# Designing a minibinder for a SpoIIAA-like protein

Target, a SpoIIAA-like protein from Bacteroidota: MLVAESNLKYELEDVYILSTGVFYFFEDFIISEINEGVHFNWEAAQDIIELALNHYGSGSKISYISNRIHSYSIEAQDWLKFFKQRHTLRSFAVVTYSKSGLINVMMEKIFFKSKIKTFENLYDAAAWVSTHKPTIRDKSMVS

Starting binder, 84 residues: SNDLITDESTPEQEQLMIDFARIIQRVLEDAYNSPVKSTADELEDRIKREINKFESGAAIAFLWELFDWFRDEIRDVLVELVNQ

Predicted structure:
């Protein structure tokens, strides 16, 4: 399901259409929809990081949802760069719809370990990132 | 677990992690794109052969640790790709 076809569209704060895909900015998370056949690299990620810094501020941690409507690839050496920046994200969710997406998820799990959670629909991923906070501060509230 | 790769990993361990990811990616992409059928066992054996091509015993041991860590997940993806 596309973000634009979902009820989440009414919660949007900003939308950026880049050559690599469409990026939907919410209150404290981003949803990406990367275009078919894109080779998504660290340089492309830096463009989104800059936009996120402008929108959320340098001190804010946000969550990220990769809505994988299309197949795309990431170079293995760039995943190491993403791993070294892993502390900038609060949580990382992936929504998969096809077998071709399994390759990218496997690569991501090698570098991000158990920090990535996979979903089959957009609403479950959005709910999870909205309720999944850093564990230390929220433990006392959730018995 | 957090034991295999951390912020304190050596440059050699980081490169071996990249090498491992490239082996996995190539095998999975070949399985997805190939008109010629391979079994999941044959593809897994290819991964093992690629690991064993490394010259350092320490490198091979680390790559086998990575493989064992992800074995079930790799297997599940291989089975899914060959059954399409």
């Amino acid at each position: 399901m596309l973000v634009a076809e979902s009820n989440l569209k009414y919660e949007l704060e900003d939308v950026y259409i880049l050559s690599t895909g469409v990026f939907y900015f919410f209150e404290d998370f981003i949803i990406s929809e990367i275009n078919e056949g894109v080779h998504f690299n660290w340089e492309a990620a830096q463009d989104i990081i800059e936009l996120a810094l402008n929108h959320y501020g340098s001190g804010s941690k946000i969550s990220y949802i990769s809505n994988r409507i299309h197949s795309y690839s990431i170079e293995a050496q760039d995943w190491l760069k993403f791993f070294k920046q892993r502390h900038t994200l609060r949580s990382f969710a992936v929504v998969t719809y096809s077998k071709s997406g399994l390759i990218n998820v496997m690569m991501e799990k090698i570098f991000f370990k158990s920090k990535i959670k996979t979903f089959e629909n957009l609403y479950d991923a959005a709910a999870w990132v909205s309720t999944h906070k850093p564990t230390i501060r929220d433990k006392s509230m959730v018995s | 677990s957090n034991d295999l790769i951390t912020d304190e990993s050596t440059p050699e361990q980081e490169q071996l992690m990249i090498d491992f990811a490239r082996i996995i990616q190539r095998v999975l992409e070949d399985a997805y794109n190939s008109p010629v059928k391979s079994t999941a066992d044959e593809l897994e054996d290819r991964i093992k052969r690629e690991i064993n091509k490394f010259e350092s015993g320490a490198a091979i041991a680390f790559l086998w640790e990575l493989f064992d860590w992800f074995r079930d997940e790799i297997r599940d993806v291989l089975v899914e790709l060959v059954n399409q």

The site is largely helical and hydrophobic. Target Ala76, Leu80 and Phe83 form one stretch, and Leu102, Ile103, Met106, Met107, Ile110 and Phe111 another, with positive charges at Lys84, Arg86, Lys99, Lys109 and Lys113. The binder meets this surface mainly through its N-terminal loop and helices 1 and 3.

All structures here are predicted, and every change in binding is a computational model's estimate rather than a measurement.

## 1. M17F

Q: How does the starting binder fare with phenylalanine replacing Met17 in helix 1?

A: It becomes a far better predicted binder. Met17 touches target Ile110 and Phe111, whereas Phe17 reaches Leu80, Phe83 and Phe111, so the ring plausibly ties the two hydrophobic stretches together. The pose also shifts, and binder Asp3 replaces Asp7 in a salt bridge with target Arg86. This candidate becomes the running best.

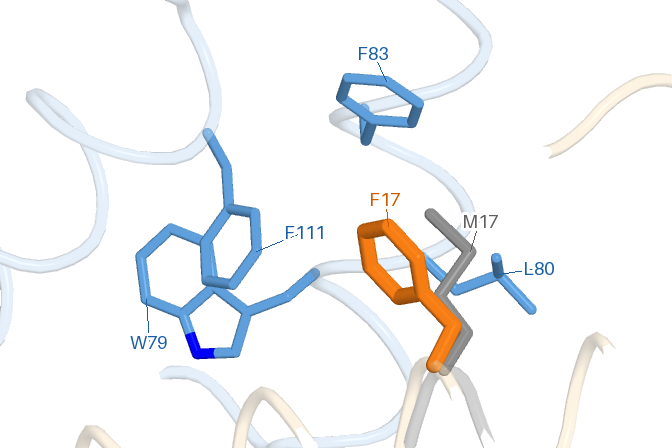
M17F beside target Trp79, Leu80, Phe83 and Phe111, with the old binder overlaid on the new pose (old side chain gray, new orange, target blue). Throughout, dashed lines are the polar contacts of just the one model drawn; some don't hold up in repeat predictions, and the text doesn't count them.

## 2. D3W and F17L

Q: What happens with tryptophan at loop position 3 and leucine at 17?

A: The candidate is less likely to bind, by the model. Trp3 gives up the salt bridge to target Arg86 and only grazes Lys113. In a shifted pose, Leu17 meets target Ile110 and Phe111 but misses Leu80 and Phe83. Either loss could be responsible.

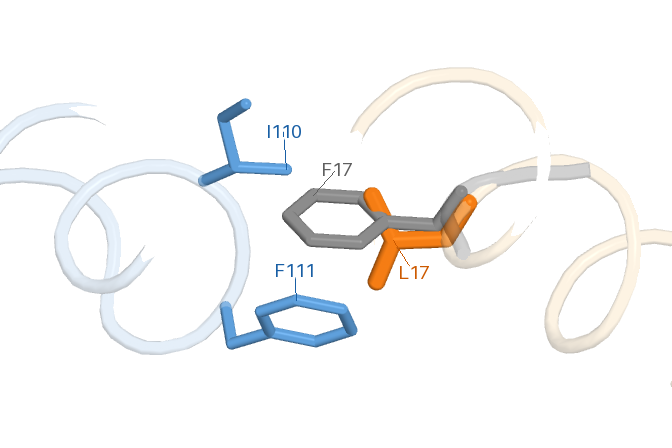
F17L with target Ile110 and Phe111, the old binder overlaid on the new pose.

## 3. Y32L

Q: What does leucine do in place of Tyr32 in helix 1?

A: Predicted binding is about the same, so the swap is not kept. Leu32 retains target Ile103 but loses Leu102, suggesting that the ring's extra reach matters little.

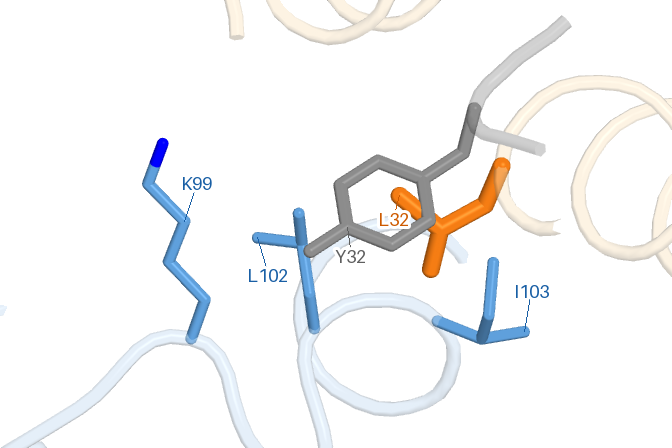
Y32L with target Lys99, Leu102 and Ile103.

## 4. D3Y and F17D

Q: How do tyrosine at 3 and aspartate at 17 fare together?

A: They make a poorer predicted binder. Tyr3 loses the bridge to target Arg86. Asp17 keeps target Leu80, leaves Phe83 and Phe111, and pairs with Lys84, which loses its bridge to binder Glu14. Charge probably substitutes poorly for aromatic packing, though the two swaps' effects cannot be separated.

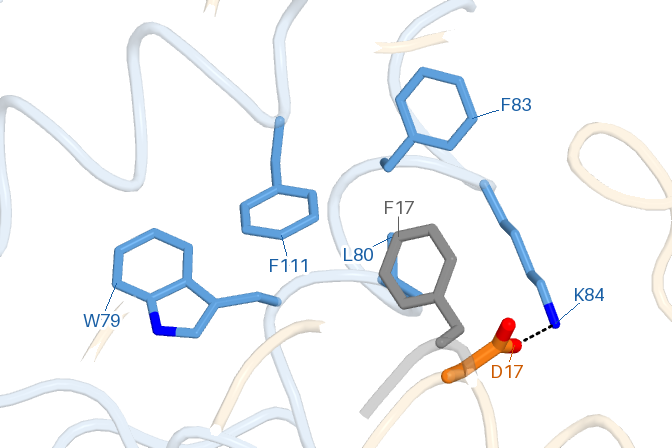
F17D with target Trp79, Leu80, Phe83, Lys84 and Phe111.

## 5. F17R

Q: What follows from arginine at 17, with no other swap?

A: By the model, this candidate is far less likely to bind. The pose shifts, and Arg17 hydrogen-bonds to the backbone of target Ile110, keeping Phe111 but abandoning Leu80 and Phe83. That bond apparently cannot repay the lost packing and the cost of a charge among hydrophobic residues.

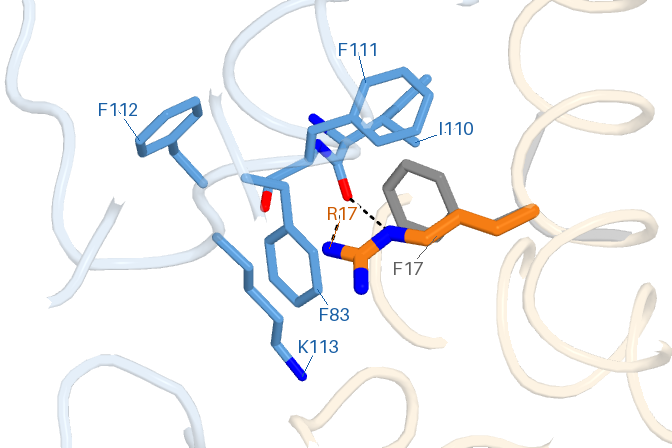
F17R with target Phe83, Ile110, Phe111, Phe112 and Lys113, the old binder overlaid on the new pose.

## 6. Q84Y

Q: What if the binder's terminal Gln84 becomes tyrosine?

A: The prediction hardly moves, and Gln84 stays. Both side chains touch target Leu102, while a hydrogen bond to Lys99 gives way to packing against it, seemingly an even trade.

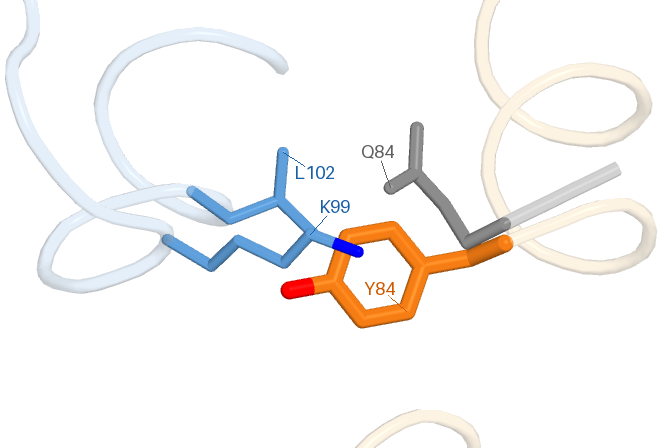
Q84Y with target Lys99 and Leu102.

## 7. E29W

Q: How does tryptophan compare with Glu29 in helix 1?

A: It leaves the design about as likely to bind, by the model, and is not adopted. Either residue rests against target Ile103, so the larger side chain finds no additional partner.

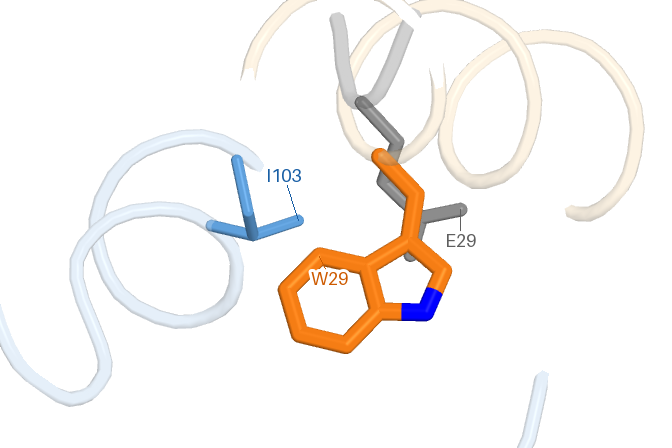
E29W with target Ile103.

## 8. F17Y and E29M

Q: What comes of tyrosine at 17 with methionine at 29?

A: The result is a far poorer predicted binder. The contacts do not readily explain it: Tyr17 still meets target Leu80, Phe83 and Phe111, and Met29 still meets target Ile103. Since position 29 tolerates tryptophan, suspicion falls on tyrosine's hydroxyl in hydrophobic surroundings, but no candidate isolates it.

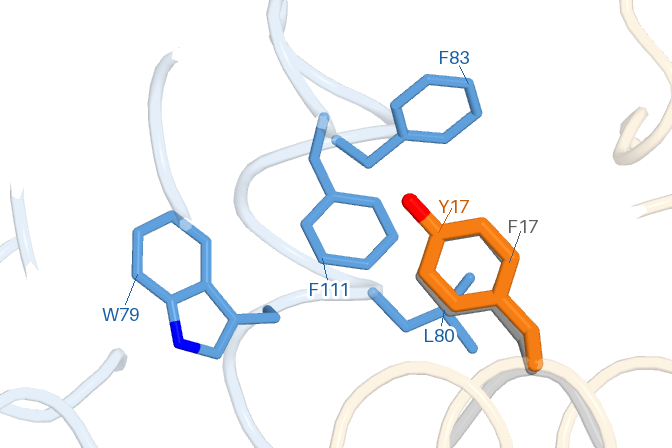
F17Y with target Trp79, Leu80, Phe83 and Phe111.

## 9. L4V

Q: What is the effect of shortening Leu4 to valine in the N-terminal loop?

A: The design is more likely to bind, by the model. Leu4 has no consistent partner, whereas Val4 lies against target Phe83, and binder Ile5 gains target Leu80. The compact, branched residue may help the loop settle onto this patch. Val4 joins Phe17 in the running best.

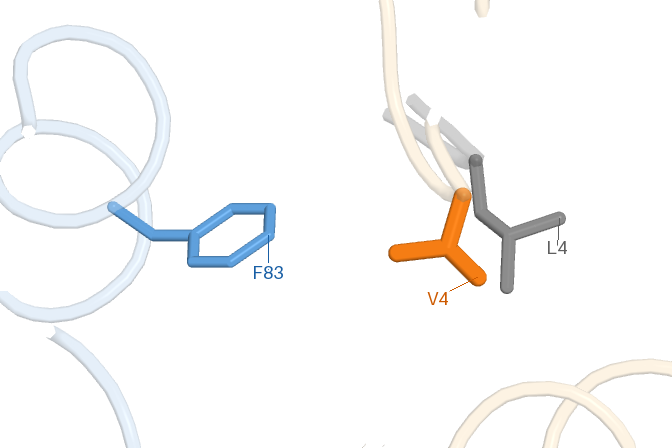
L4V with target Phe83.

## 10. L28M

Q: How does methionine serve in place of Leu28 in helix 1?

A: It gives a comparable predicted binder, and Leu28 remains. Met28 adds target Met106 to the existing Ile103 and Met107 contacts, a gain perhaps offset by its greater flexibility.

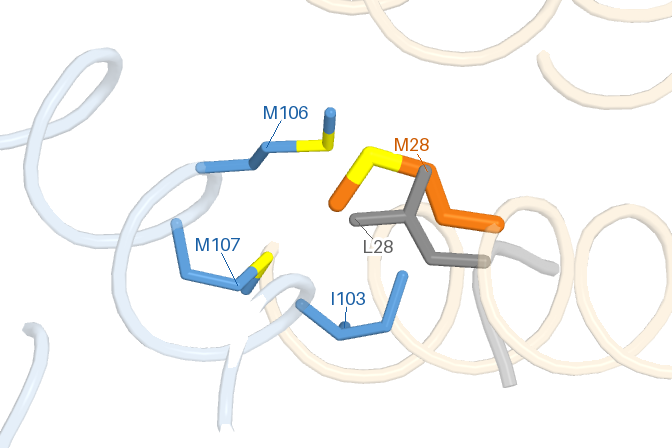
L28M with target Ile103, Met106 and Met107.

## 11. V77Q

Q: What happens when Val77 in helix 3 becomes glutamine?

A: Predicted binding holds level, and the running best stands. Gln77 keeps valine's contacts with target Met106, Lys109 and Ile110, possibly through its methylene groups. Binder Glu80 loses its salt bridge to target Lys109 without evident net cost.

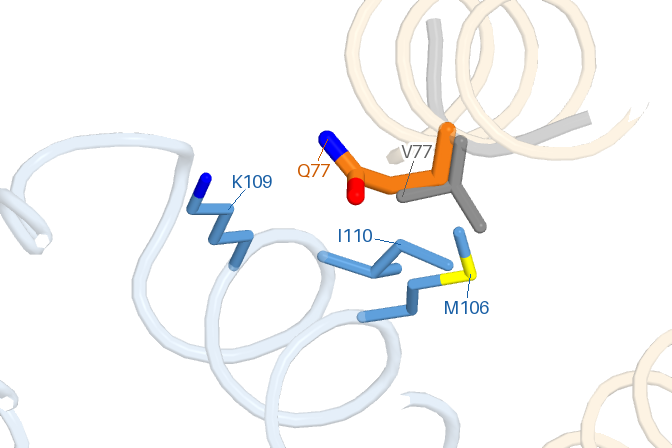
V77Q with target Met106, Lys109 and Ile110.

## 12. V77W

Q: And when Val77 becomes tryptophan?

A: The model rates this candidate far less likely to bind. Trp77 keeps target Met106 and Lys109 but loses Ile110. Binder Glu80 loses target Met106 and the Lys109 bridge, and binder Gln84 its hydrogen bond to target Lys99. The bulky ring may wedge this end of the helix away.

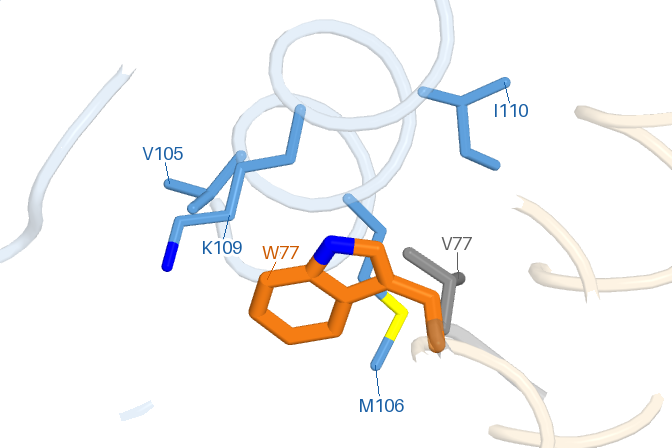
V77W with target Val105, Met106, Lys109 and Ile110.

## 13. E73V

Q: How does the binder respond to valine replacing Glu73 in helix 3?

A: It is about equally likely to bind, by the model, so Glu73 stays. Val73 preserves packing against target Ile110 and Lys113 but cannot form the Lys113 salt bridge, which appears dispensable.

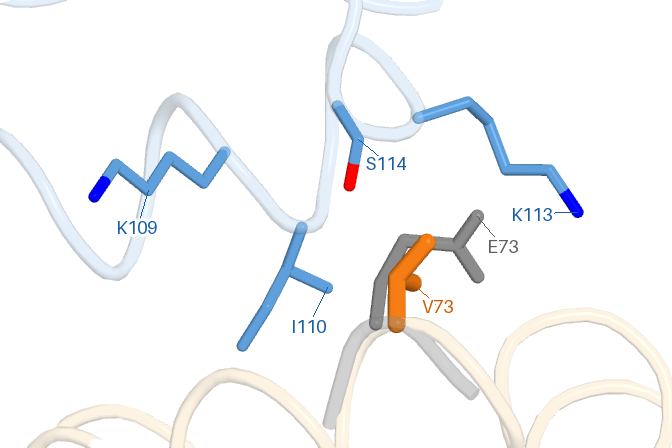
E73V with target Lys109, Ile110, Lys113 and Ser114.

## 14. I24L and Y32F

Q: What do leucine at 24 and phenylalanine at 32, both in helix 1, do together?

A: They yield a better predicted binder, and both enter the running best. Ile24 touches only target Met107, while Leu24 also reaches Ile110 and Phe111. Phe32 sheds the hydroxyl and keeps target Leu102 and Ile103. Broader packing at 24 is a plausible cause, but neither swap is tested alone.

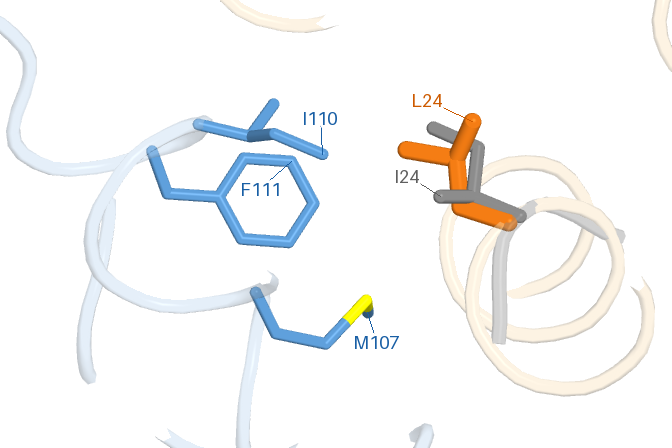
I24L with target Met107, Ile110 and Phe111.

## 15. F17M

Q: In this background, what does returning position 17 to methionine do?

A: Binding becomes less likely, by the model. Met17 touches the same target Leu80, Phe83 and Phe111, while binder Val4 loses target Phe83 and binder Ile5 and Trp69 gain it. These contacts leave the cause unclear, though a rigid ring may fill the space more snugly.

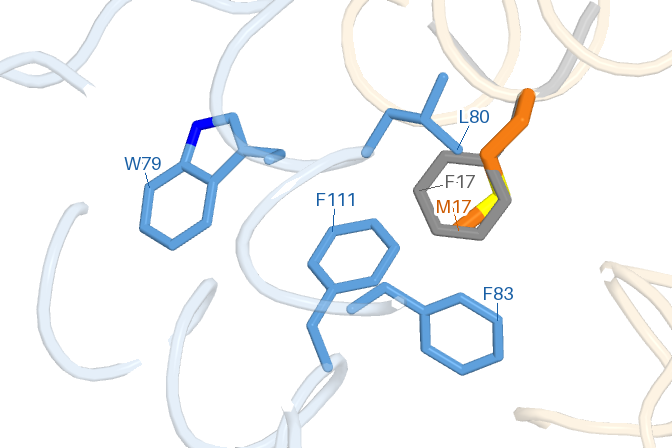
F17M with target Trp79, Leu80, Phe83 and Phe111.

## 16. E14M and E80Q

Q: What if Glu14 in helix 1 becomes methionine and Glu80 in helix 3 becomes glutamine?

A: This is a poorer predicted binder. Met14 keeps target Leu80 but loses the Lys84 salt bridge, which binder Asp7 takes up. Gln80 keeps target Met106 and exchanges the Lys109 bridge for a hydrogen bond. Removing two negative charges beside lysines probably hurts, though each swap's share is unknown.

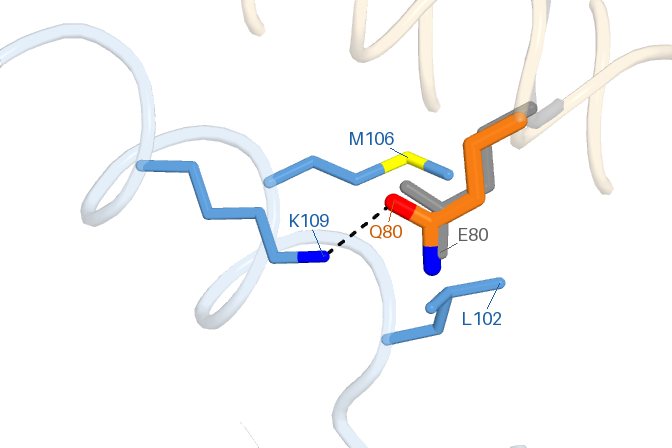
E80Q with target Leu102, Met106 and Lys109.

## What this target wants

Candidate 14 is the overall best. Carrying L4V, M17F, I24L and Y32F, it is a far better predicted binder than the start, with a confidently modelled interface.

Final sequence: SNDVITDESTPEQEQLFIDFARILQRVLEDAFNSPVKSTADELEDRIKREINKFESGAAIAFLWELFDWFRDEIRDVLVELVNQ

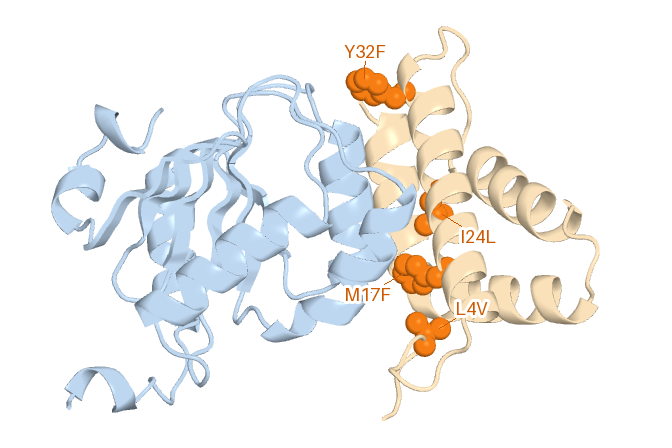
The final complex, with the target pale blue, the binder pale orange and the side chains that differ from the start as orange spheres.

The predictions most clearly favor phenylalanine at binder position 17, against target Leu80, Phe83 and Phe111. They also favor Val4 beside target Phe83, and Leu24 with Phe32 along the target's hydrophobic stretch from Leu102 to Phe111. Binder Leu28, Phe70 and Val77 extend this packing, with methionine tolerated at 28 and glutamine at 77. Glutamates at binder positions 14 and 80 complement target Lys84 and Lys109, while binder positions 29, 73 and 84 accept the single swaps tried.

The predictions argue against arginine or methionine at 17, tryptophan at 77, and neutralizing 14 and 80 together. Leucine, aspartate and tyrosine at 17 also look unfavorable, although each appears only alongside another swap.